A binder for this site on the thiamine phosphate synthase/TenI domain-containing protein from Acidobacteriota faced a problem of charge and hydration. The surface consisted largely of loops, with arginines and lysines interspersed among acidic residues and a few nonpolar side chains. Covering such a surface strips water from polar groups, which then need new partners.

The target sequence was: MSLLLCYITDRSQFLGDESARRRRLLEKIAEAARCGVDFIQLREKDLTTRELELLACEAIRAVRENSPSTTGLLINSRTDVALAVGADGVHLRSNDISPSDVRNIFGQHPNQHDSGATDRFTIGVSCHTLPEVRRAVDHADFVVYGPVFQKKTVSGRHAVGLEGLHQASQEKVPVLALGNITLENASACLQAGAAGIAGIRLFQENEVREVVNALRSLPPLNVVD

The starting design was a 91-residue minibinder: MSKREELKKLIMKEAEKQLKEFLESPEELEKLEKIVDQMFDAVEEGTEEGEKKWKDKKRELNRLINDILGEEDDENDEAFDKIMKFVDKIR

Structure prediction before any mutation:
């Protein structure tokens, strides 16, 4: 059983001007695809629709050229852009179009193909509470649950913690842990029952091969509950 | 109060509301306010150069807000969107 890995992009973390940041982003996407990351979520919140469309096309090409059969490229929030560029799916937040509506757009015929695809349009869903996870079970291919760990000492928001992650991971949908996950704390997320790990800095600040090797060498949790 | 001053007040009020638990120093809000002023100035130029400045400053504002909110919490996208609804009214 292979741990699911999701790289979430944020080009603002790269140095340089906009051109350099986009180039570095596409290089990181190619690297992640080459290393067998399962999903890449293109999440660039400041782009216009046209800019996102153009970048998404380049990202899809980078994925296809570096991982012909395994890595899926998901568009954050914008189902319309995902459709327009032929992305592998979409990642939805709580105020986005509902997962069931996305299924209706694509899933009147969920087993239709384009060239080589059977019926895959992947829907990831952001969840921050157990009720949200439960509502997603029948509609999402996976959920991203967090934040597991607190980011800042001055923040007033509560992390869901490892106990919350454990509770969410008992649901019948794959749960990927998110929220300040590092190589040092990822093992705790797996022991809590997470099916995978999502992150931004985890992938962008490190050699992706080393991250993937470290995470996938961890023992899988064998939960009997 | 001018229309600019009224809208700027709304932007800064919403930004303070959404960001208050994330701010590490008063300088962050001061930087944000300065960028907002520059965005108003860019629109008031009414030129192609002004439109270019608008796009550049909007990107700068987006980066600052995201740096303050943090990167790996999708709930922060809602806070970002609430601020940007007012910012987009500058234009």
């Amino acid at each position: 059983m292979s741990l699911l890995l999701c790289y979430i992009t944020d080009r603002s973390q790269f140095l340089g001007d906009e051109s350099a940041r986009r180039r570095r982003l596409l290089e990181k996407i190619a690297e992640a695809a080459r290393c067998g990351v399962d999903f890449i979520q293109l999440r660039e919140k400041d782009l216009t629709t046209r800019e996102l469309e153009l970048l998404a096309c380049e990202a899809i090409r980078a994925v296809r050229e570096n991982s012909p059969s395994t890595t899926g490229l998901l568009i954050n929030s914008r189902t319309d852009v995902a459709l327009a560029v032929g992305a592998d799916g979409v990642h939805l937040r709580s105020n986005d179009i509902s997962p069931s509506d996305v299924r209706n757009i694509f899933g009147q015929h969920p087993n239709q193909h384009d060239s080589g695809a059977t019926d895959r349009f992947t829907i990831g869903v952001s969840c921050h509470t157990l009720p949200e996870v439960r509502r997603a079970v029948d509609h999402a291919d996976f959920v991203v649950y967090g934040p597991v760990f607190q980011k800042k000492t001055v923040s007033g928001r509560h992390a869901v913690g490892l106990e919350g992650l454990h509770q969410a991971s008992q649901e019948k949908v794959p749960v990927l842990a998110l929220g300040n996950i590092t190589l040092e704390n990822a093992s705790a997320c797996l022991q809590a029952g997470a099916a995978g790990i999502a992150g931004i800095r985890l992938f962008q600040e490190n050699e992706v091969r080393e991250v993937v090797n470290a995470l996938r060498s961890l023992p899988p949790l064998n939960v009997v509950d | 109060m001018s229309k600019r001053e009224e809208l700027k007040k709304l932007i800064m009020k919403e930004a303070e509301k959404q960001l208050k638990e994330f701010l590490e120093s008063p300088e962050e809000l001061e930087k944000l306010e300065k960028i907002v002023d520059q965005m108003f100035d860019a629109v008031e130029e009414g030129t192609e150069e002004g439109e270019k400045k608008w796009k550049d400053k909007k990107r700068e504002l987006n980066r600052l807000i995201n740096d303050i909110l943090g990167e790996e919490d999708d709930e922060n996208d809602e806070a970002f969107d609430k601020i940007m609804k007012f910012v987009d009214k500058i234009r």

All structures and outcomes here were predicted rather than measured, and real binding may differ. Each mutant carried one change and was compared with its parent, the best design up to that point.

The change D67E was predicted to be neutral for binding. Asp67, in helix 3 of the binder, only grazed the target's Lys151 and Lys152, and the longer glutamate grazed Lys151 alone. Some neighbouring contacts lapsed without evident cost, including the salt bridge from binder Glu71 to target Arg201.

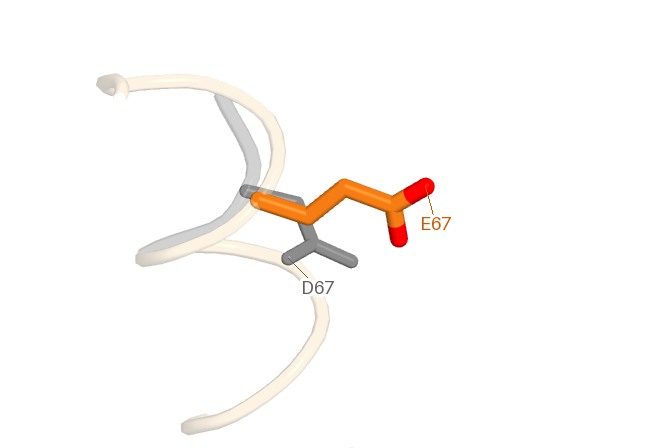
The D67E change, with the old side chain in gray and the new in orange; target residues, blue in these close-ups, are here too distant to be drawn. Throughout, dashed lines are the polar contacts of just the one model drawn; the text counts only contacts that most of the models share.

With L69E in place, the modelled binder appeared to match the parent. Leu69 in helix 3 had no persistent contact with the target, and glutamate only brushed the target's Arg157. The binder shifted, so that its Lys55 gained a salt bridge to target Glu51 while its Glu71 lost the one to Arg201, an exchange that may have balanced out.

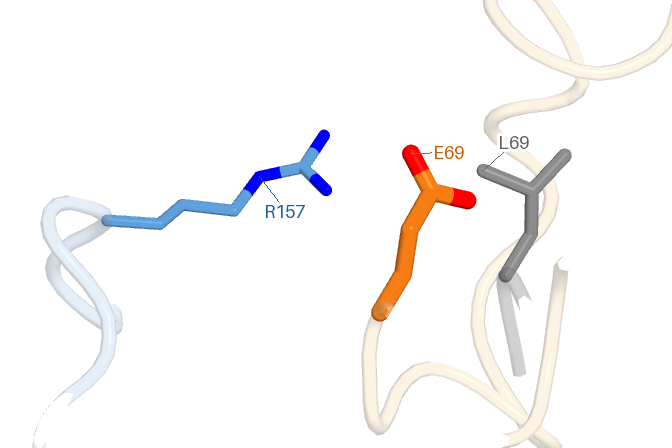
The L69E change, shown with target Arg157.

When N76H was introduced into the parent, predicted binding was essentially unchanged. Asn76, in the binder loop between helices 3 and 4, hydrogen-bonded to target Arg157, and histidine did the same. Both side chains can accept a hydrogen bond, which probably made them interchangeable.

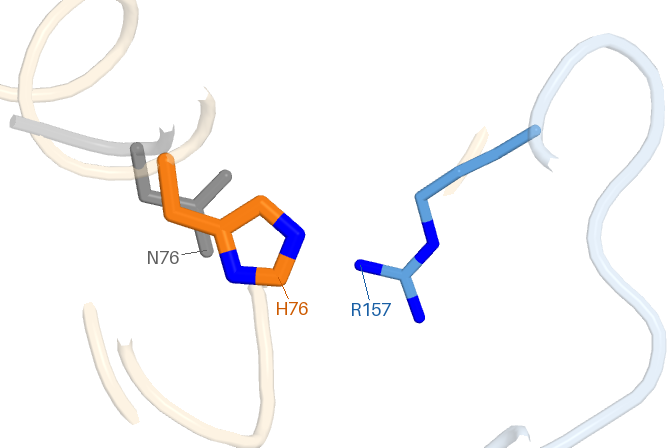
The N76H change, shown with target Arg157.

After E72T, the binder was expected to hold the target about as tightly as the parent did. Glu72, in the same loop, lay against target Leu178, Gly199 and Ile200 and hydrogen-bonded to the backbone of Asn180 and Ile200. The shorter threonine merely skimmed target Arg43 and Pro147, but binder Glu71 took over the bond to Asn180, perhaps compensating.

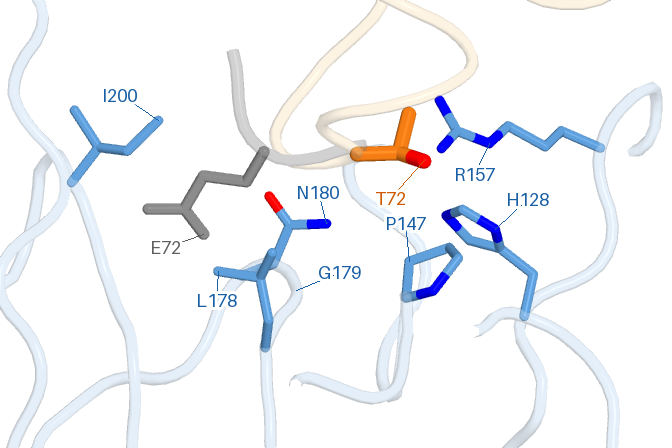
The E72T change, with target residues including Pro147, Leu178, Asn180 and Ile200.

The computed effect of D77A was unfavorable for binding. Asp77, in helix 4 of the binder, formed salt bridges with the target's Arg43, Lys45 and Arg93. Alanine offers nothing to such a basic cluster, and the mutant could not be placed reliably on the target, suggesting that the carboxylate served as an anchor.

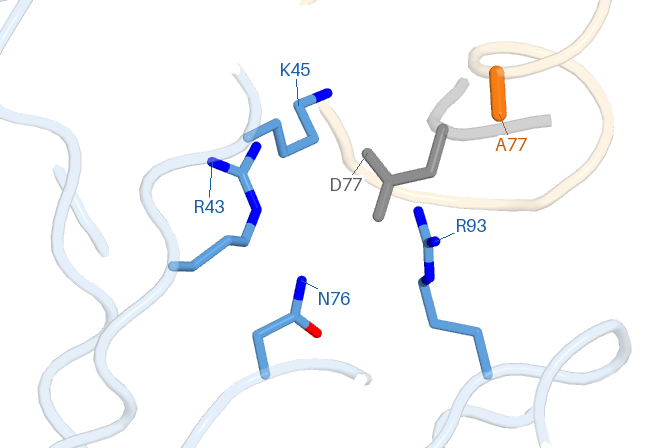
The D77A change, with target Arg43, Lys45 and Arg93.

With E21D in place, the binder appeared to equal the parent in predicted affinity. Binder Glu21 made only glancing contact with the target loop from Ser155 to Arg157, whereas aspartate rested on Gly156 with a hydrogen bond between the two backbones. The binder also shifted, gaining some contacts and losing others, with no net advantage.

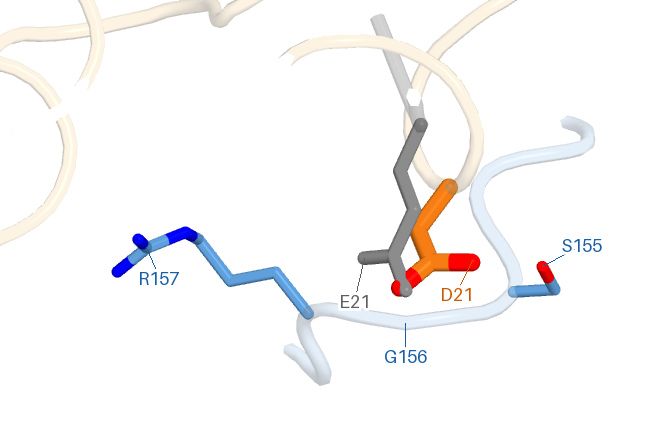
The E21D change, with target Ser155, Gly156 and Arg157.

Introducing E72Q left modelled binding much as it was. The neutral amide gave up the glutamate's contacts around target Leu178 and Ile200 and hydrogen-bonded to Arg43 and Lys45 instead. In the altered pose, binder Glu71 engaged target Gly199 and Ile200. As with threonine, the adjacent glutamate seemed able to stand in for the one removed.

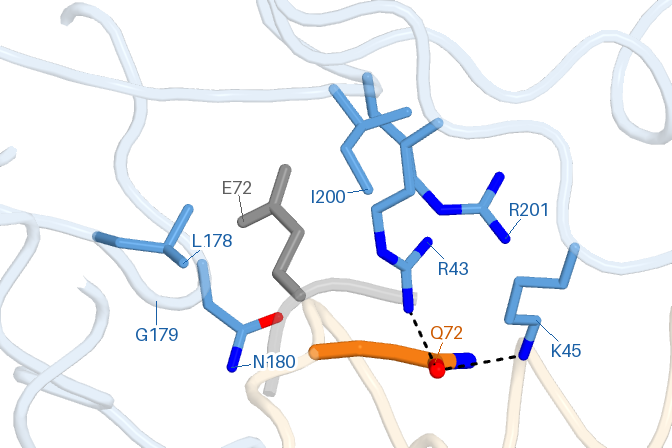
The E72Q change, with target residues including Arg43, Lys45, Leu178 and Ile200.

After D77Q, the binder was predicted to hold the target more loosely than the parent did. Glutamine can form hydrogen bonds but cannot reproduce the salt bridges to target Arg43, Lys45 and Arg93, and the binder's placement again became uncertain. Together with the alanine mutant, this suggested that position 77 needed negative charge, although the aspartate's size may also have mattered.

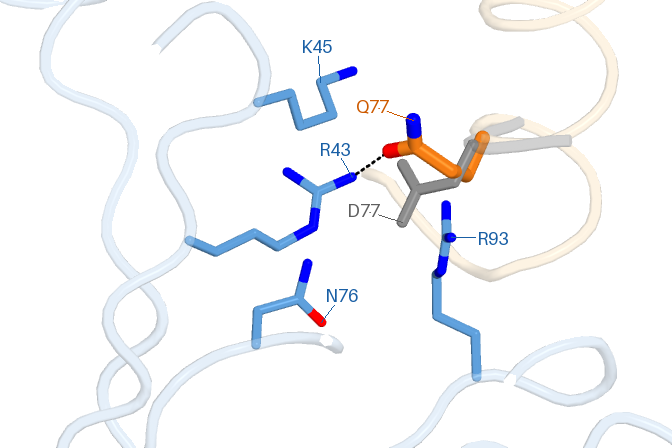
The D77Q change, with target Arg43, Lys45 and Arg93.

E21T had a neutral effect on computed binding. Threonine settled against target Ser155, which the glutamate had scarcely reached, and binder Glu75 gained a salt bridge to target Arg157. Since neither replacement at position 21 altered the outcome, its charge and length appeared to matter little.

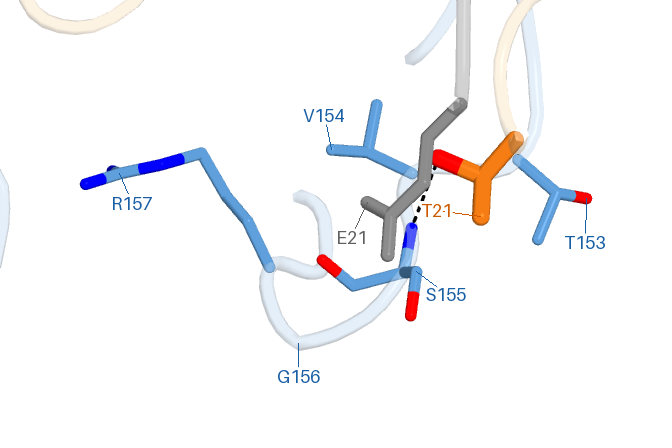
The E21T change, with the target stretch from Thr153 to Arg157.

With I68V in place, the binder was predicted to match the parent. Ile68 in helix 3 had hydrogen-bonded through its backbone to target Lys152, while the smaller valine made no lasting contact. Binder Glu72 also lost its packing against target Leu178 and Gly199, so these contacts seemed dispensable. The starting design remained the parent.

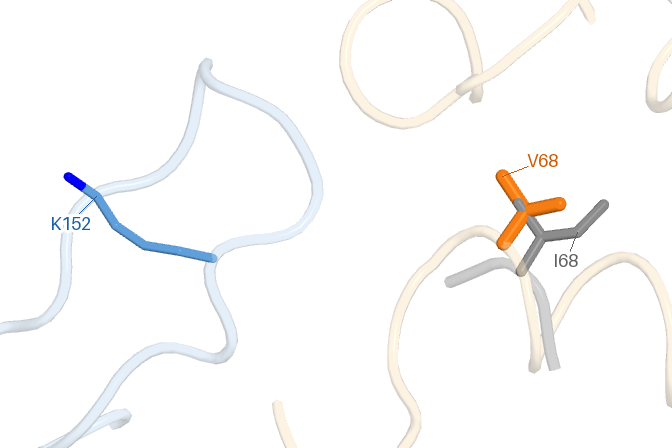
The I68V change, shown with target Lys152.

When N62T was introduced, predicted binding improved. Asparagine and threonine at this helix 3 position both made only marginal contact with target Asp46, so direct contacts did not explain the gain. Nearby, binder Lys55 formed a salt bridge with target Glu51 and binder Lys58 came to rest on Asp46, hinting that the branched side chain had adjusted how the helix sat. The change was carried forward.

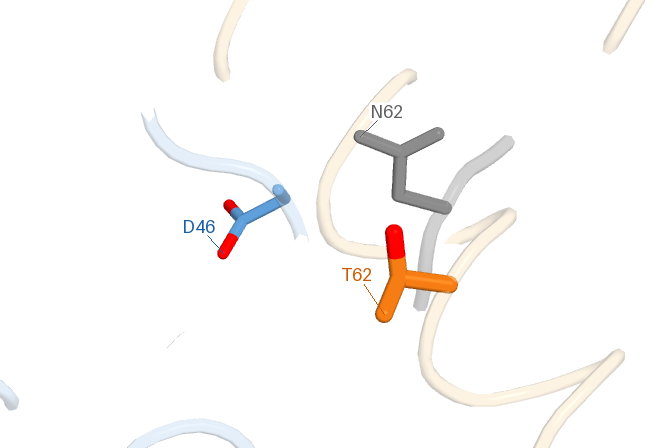
The N62T change, shown with target Asp46.

After E60D, the binder was expected to hold the target far more tightly than its parent did. Neither acid at this helix 3 position touched the target consistently, so the effect was presumably indirect. Binder Asp56 gained a salt bridge to target Arg21, binder Lys55 left target Glu51 for Glu18, and binder Arg59 no longer lay near the like charge of target Arg11. The shorter side chain may have allowed better charge pairing along the helix, though the size of the gain was hard to explain. This mutant became the parent.

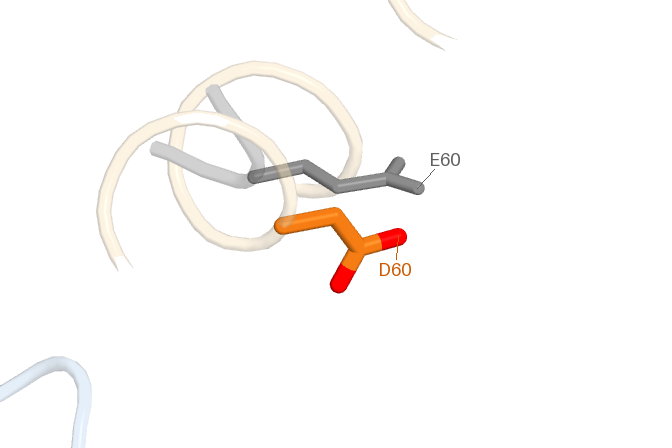
The E60D change, with no target residue near enough to be drawn.

R63T was predicted to be strongly unfavorable for binding. Arg63 in helix 3 had formed a salt bridge with target Asp10 and leaned on Ser12, despite lying near the positive Arg201. Threonine retained only a light touch on Ser12, and the contacts of binder Lys55 and Asp56 with target Glu18 and Arg21 disappeared. The arginine's reach therefore seemed to help seat this stretch of helix.

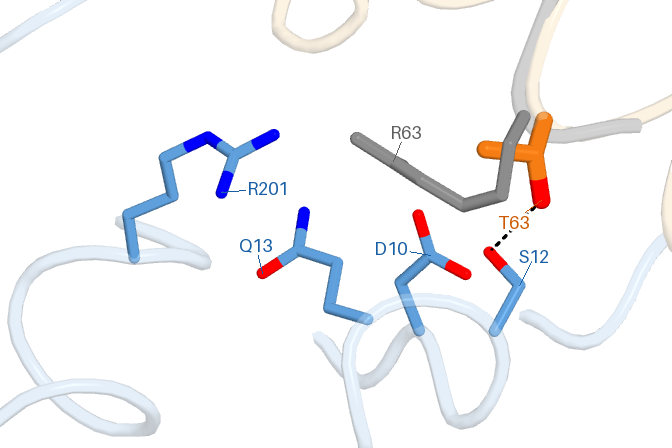
The R63T change, with target Asp10, Ser12, Gln13 and Arg201.

With E71L in place, the modelled binder appeared to underperform the parent by a wide margin. Glu71 in the binder loop had formed a salt bridge with target Arg201 and hydrogen-bonded to Gln13 and, through its backbone, to Arg43. With leucine, no dependable arrangement of the complex emerged, probably because a hydrocarbon side chain could not satisfy these polar surroundings.

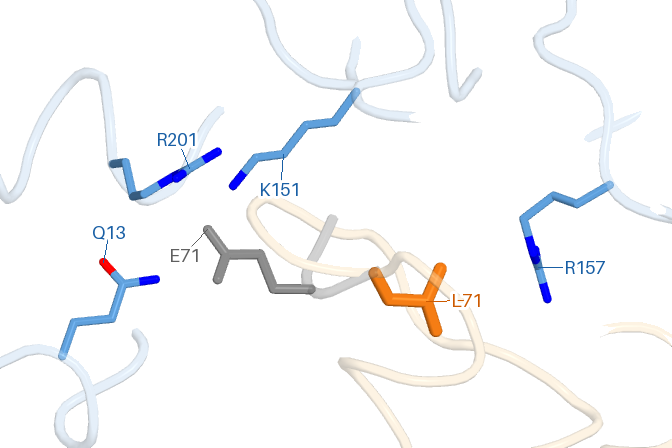
The E71L change, with target Gln13, Lys151, Arg157 and Arg201.

When R59F was introduced, computed binding was weakened. Arg59 in helix 3 had hydrogen-bonded to the backbone of target Ser12 and Phe14 while lying against Ser12 and the similarly charged Arg21. Phenylalanine contacted target Arg11, Ser12 and Arg21 without those bonds. The salt bridges from binder Asp56 to Arg21 and from binder Arg63 to Asp10 were also lost, possibly because the rigid ring fitted poorly.

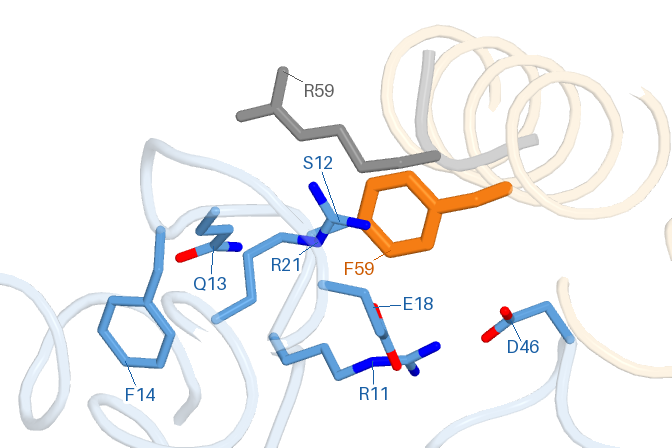
The R59F change, with target residues including Arg11, Ser12, Phe14 and Arg21.

After R59L, the binder was predicted to grip the target more tightly than the parent did. Leucine gave up the arginine's hydrogen bonds but nestled among target Arg11, Ser12, Glu18 and Arg21. Binder Asp56 kept its salt bridge and added contacts with target Asp17, Glu18 and Arg21, although binder Arg63 again lost its bridge to Asp10. Phenylalanine had also removed the positive charge, so relief of repulsion alone could not explain the gain, and leucine's smaller size probably mattered. The change was kept.

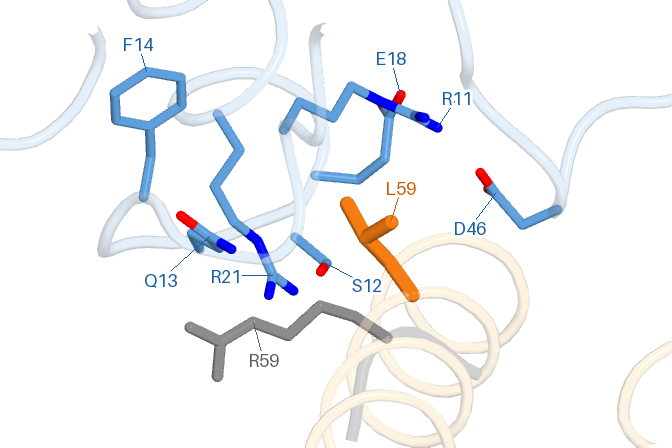
The R59L change, with target residues including Arg11, Ser12, Glu18 and Arg21.

The expected effect of E75D on binding was neutral. Both acids at this binder loop position rested against target His128, suggesting that the contact tolerated a shorter side chain. New packing elsewhere, including binder Phe22 against target Val154, brought no clear benefit, and the parent was retained.

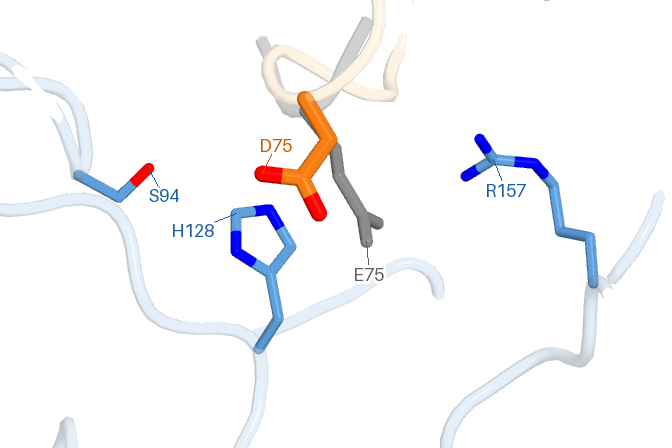
The E75D change, with target Ser94, His128 and Arg157.

The best design overall combined N62T, E60D and R59L. Its interface was modelled with confidence, and it was predicted to bind far better than the starting design.

Its sequence was: MSKREELKKLIMKEAEKQLKEFLESPEELEKLEKIVDQMFDAVEEGTEEGEKKWKDKKLDLTRLINDILGEEDDENDEAFDKIMKFVDKIR

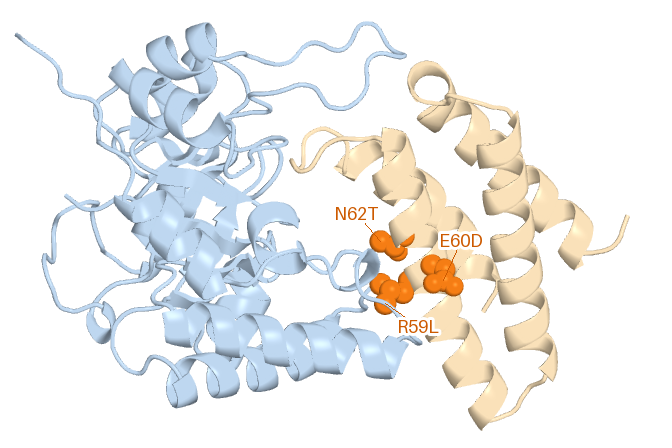
The final complex, with the target in pale blue, the binder in pale orange and the side chains that differ from the start as orange spheres.

Taken together, the predictions favored a binder that offered carboxylates to the target's basic groups, notably Asp77 facing target Arg43, Lys45 and Arg93. Binder Glu71 was also strongly preferred over leucine, although it was not among the final design's main contacts. Along helix 3, the predictions favored the long Arg63 beside target Ser12 and Gln13, a medium-sized aliphatic residue at position 59, threonine at 62 and aspartate at 60, which in the final complex joined binder Asp56 in pairing with target Arg21. Binder positions 21, 67, 68, 69, 72, 75 and 76 tolerated the replacements tried without benefiting from them. The predictions argued against a neutral residue at 77, a nonpolar one at 71, a short uncharged one at 63 and an aromatic ring at 59.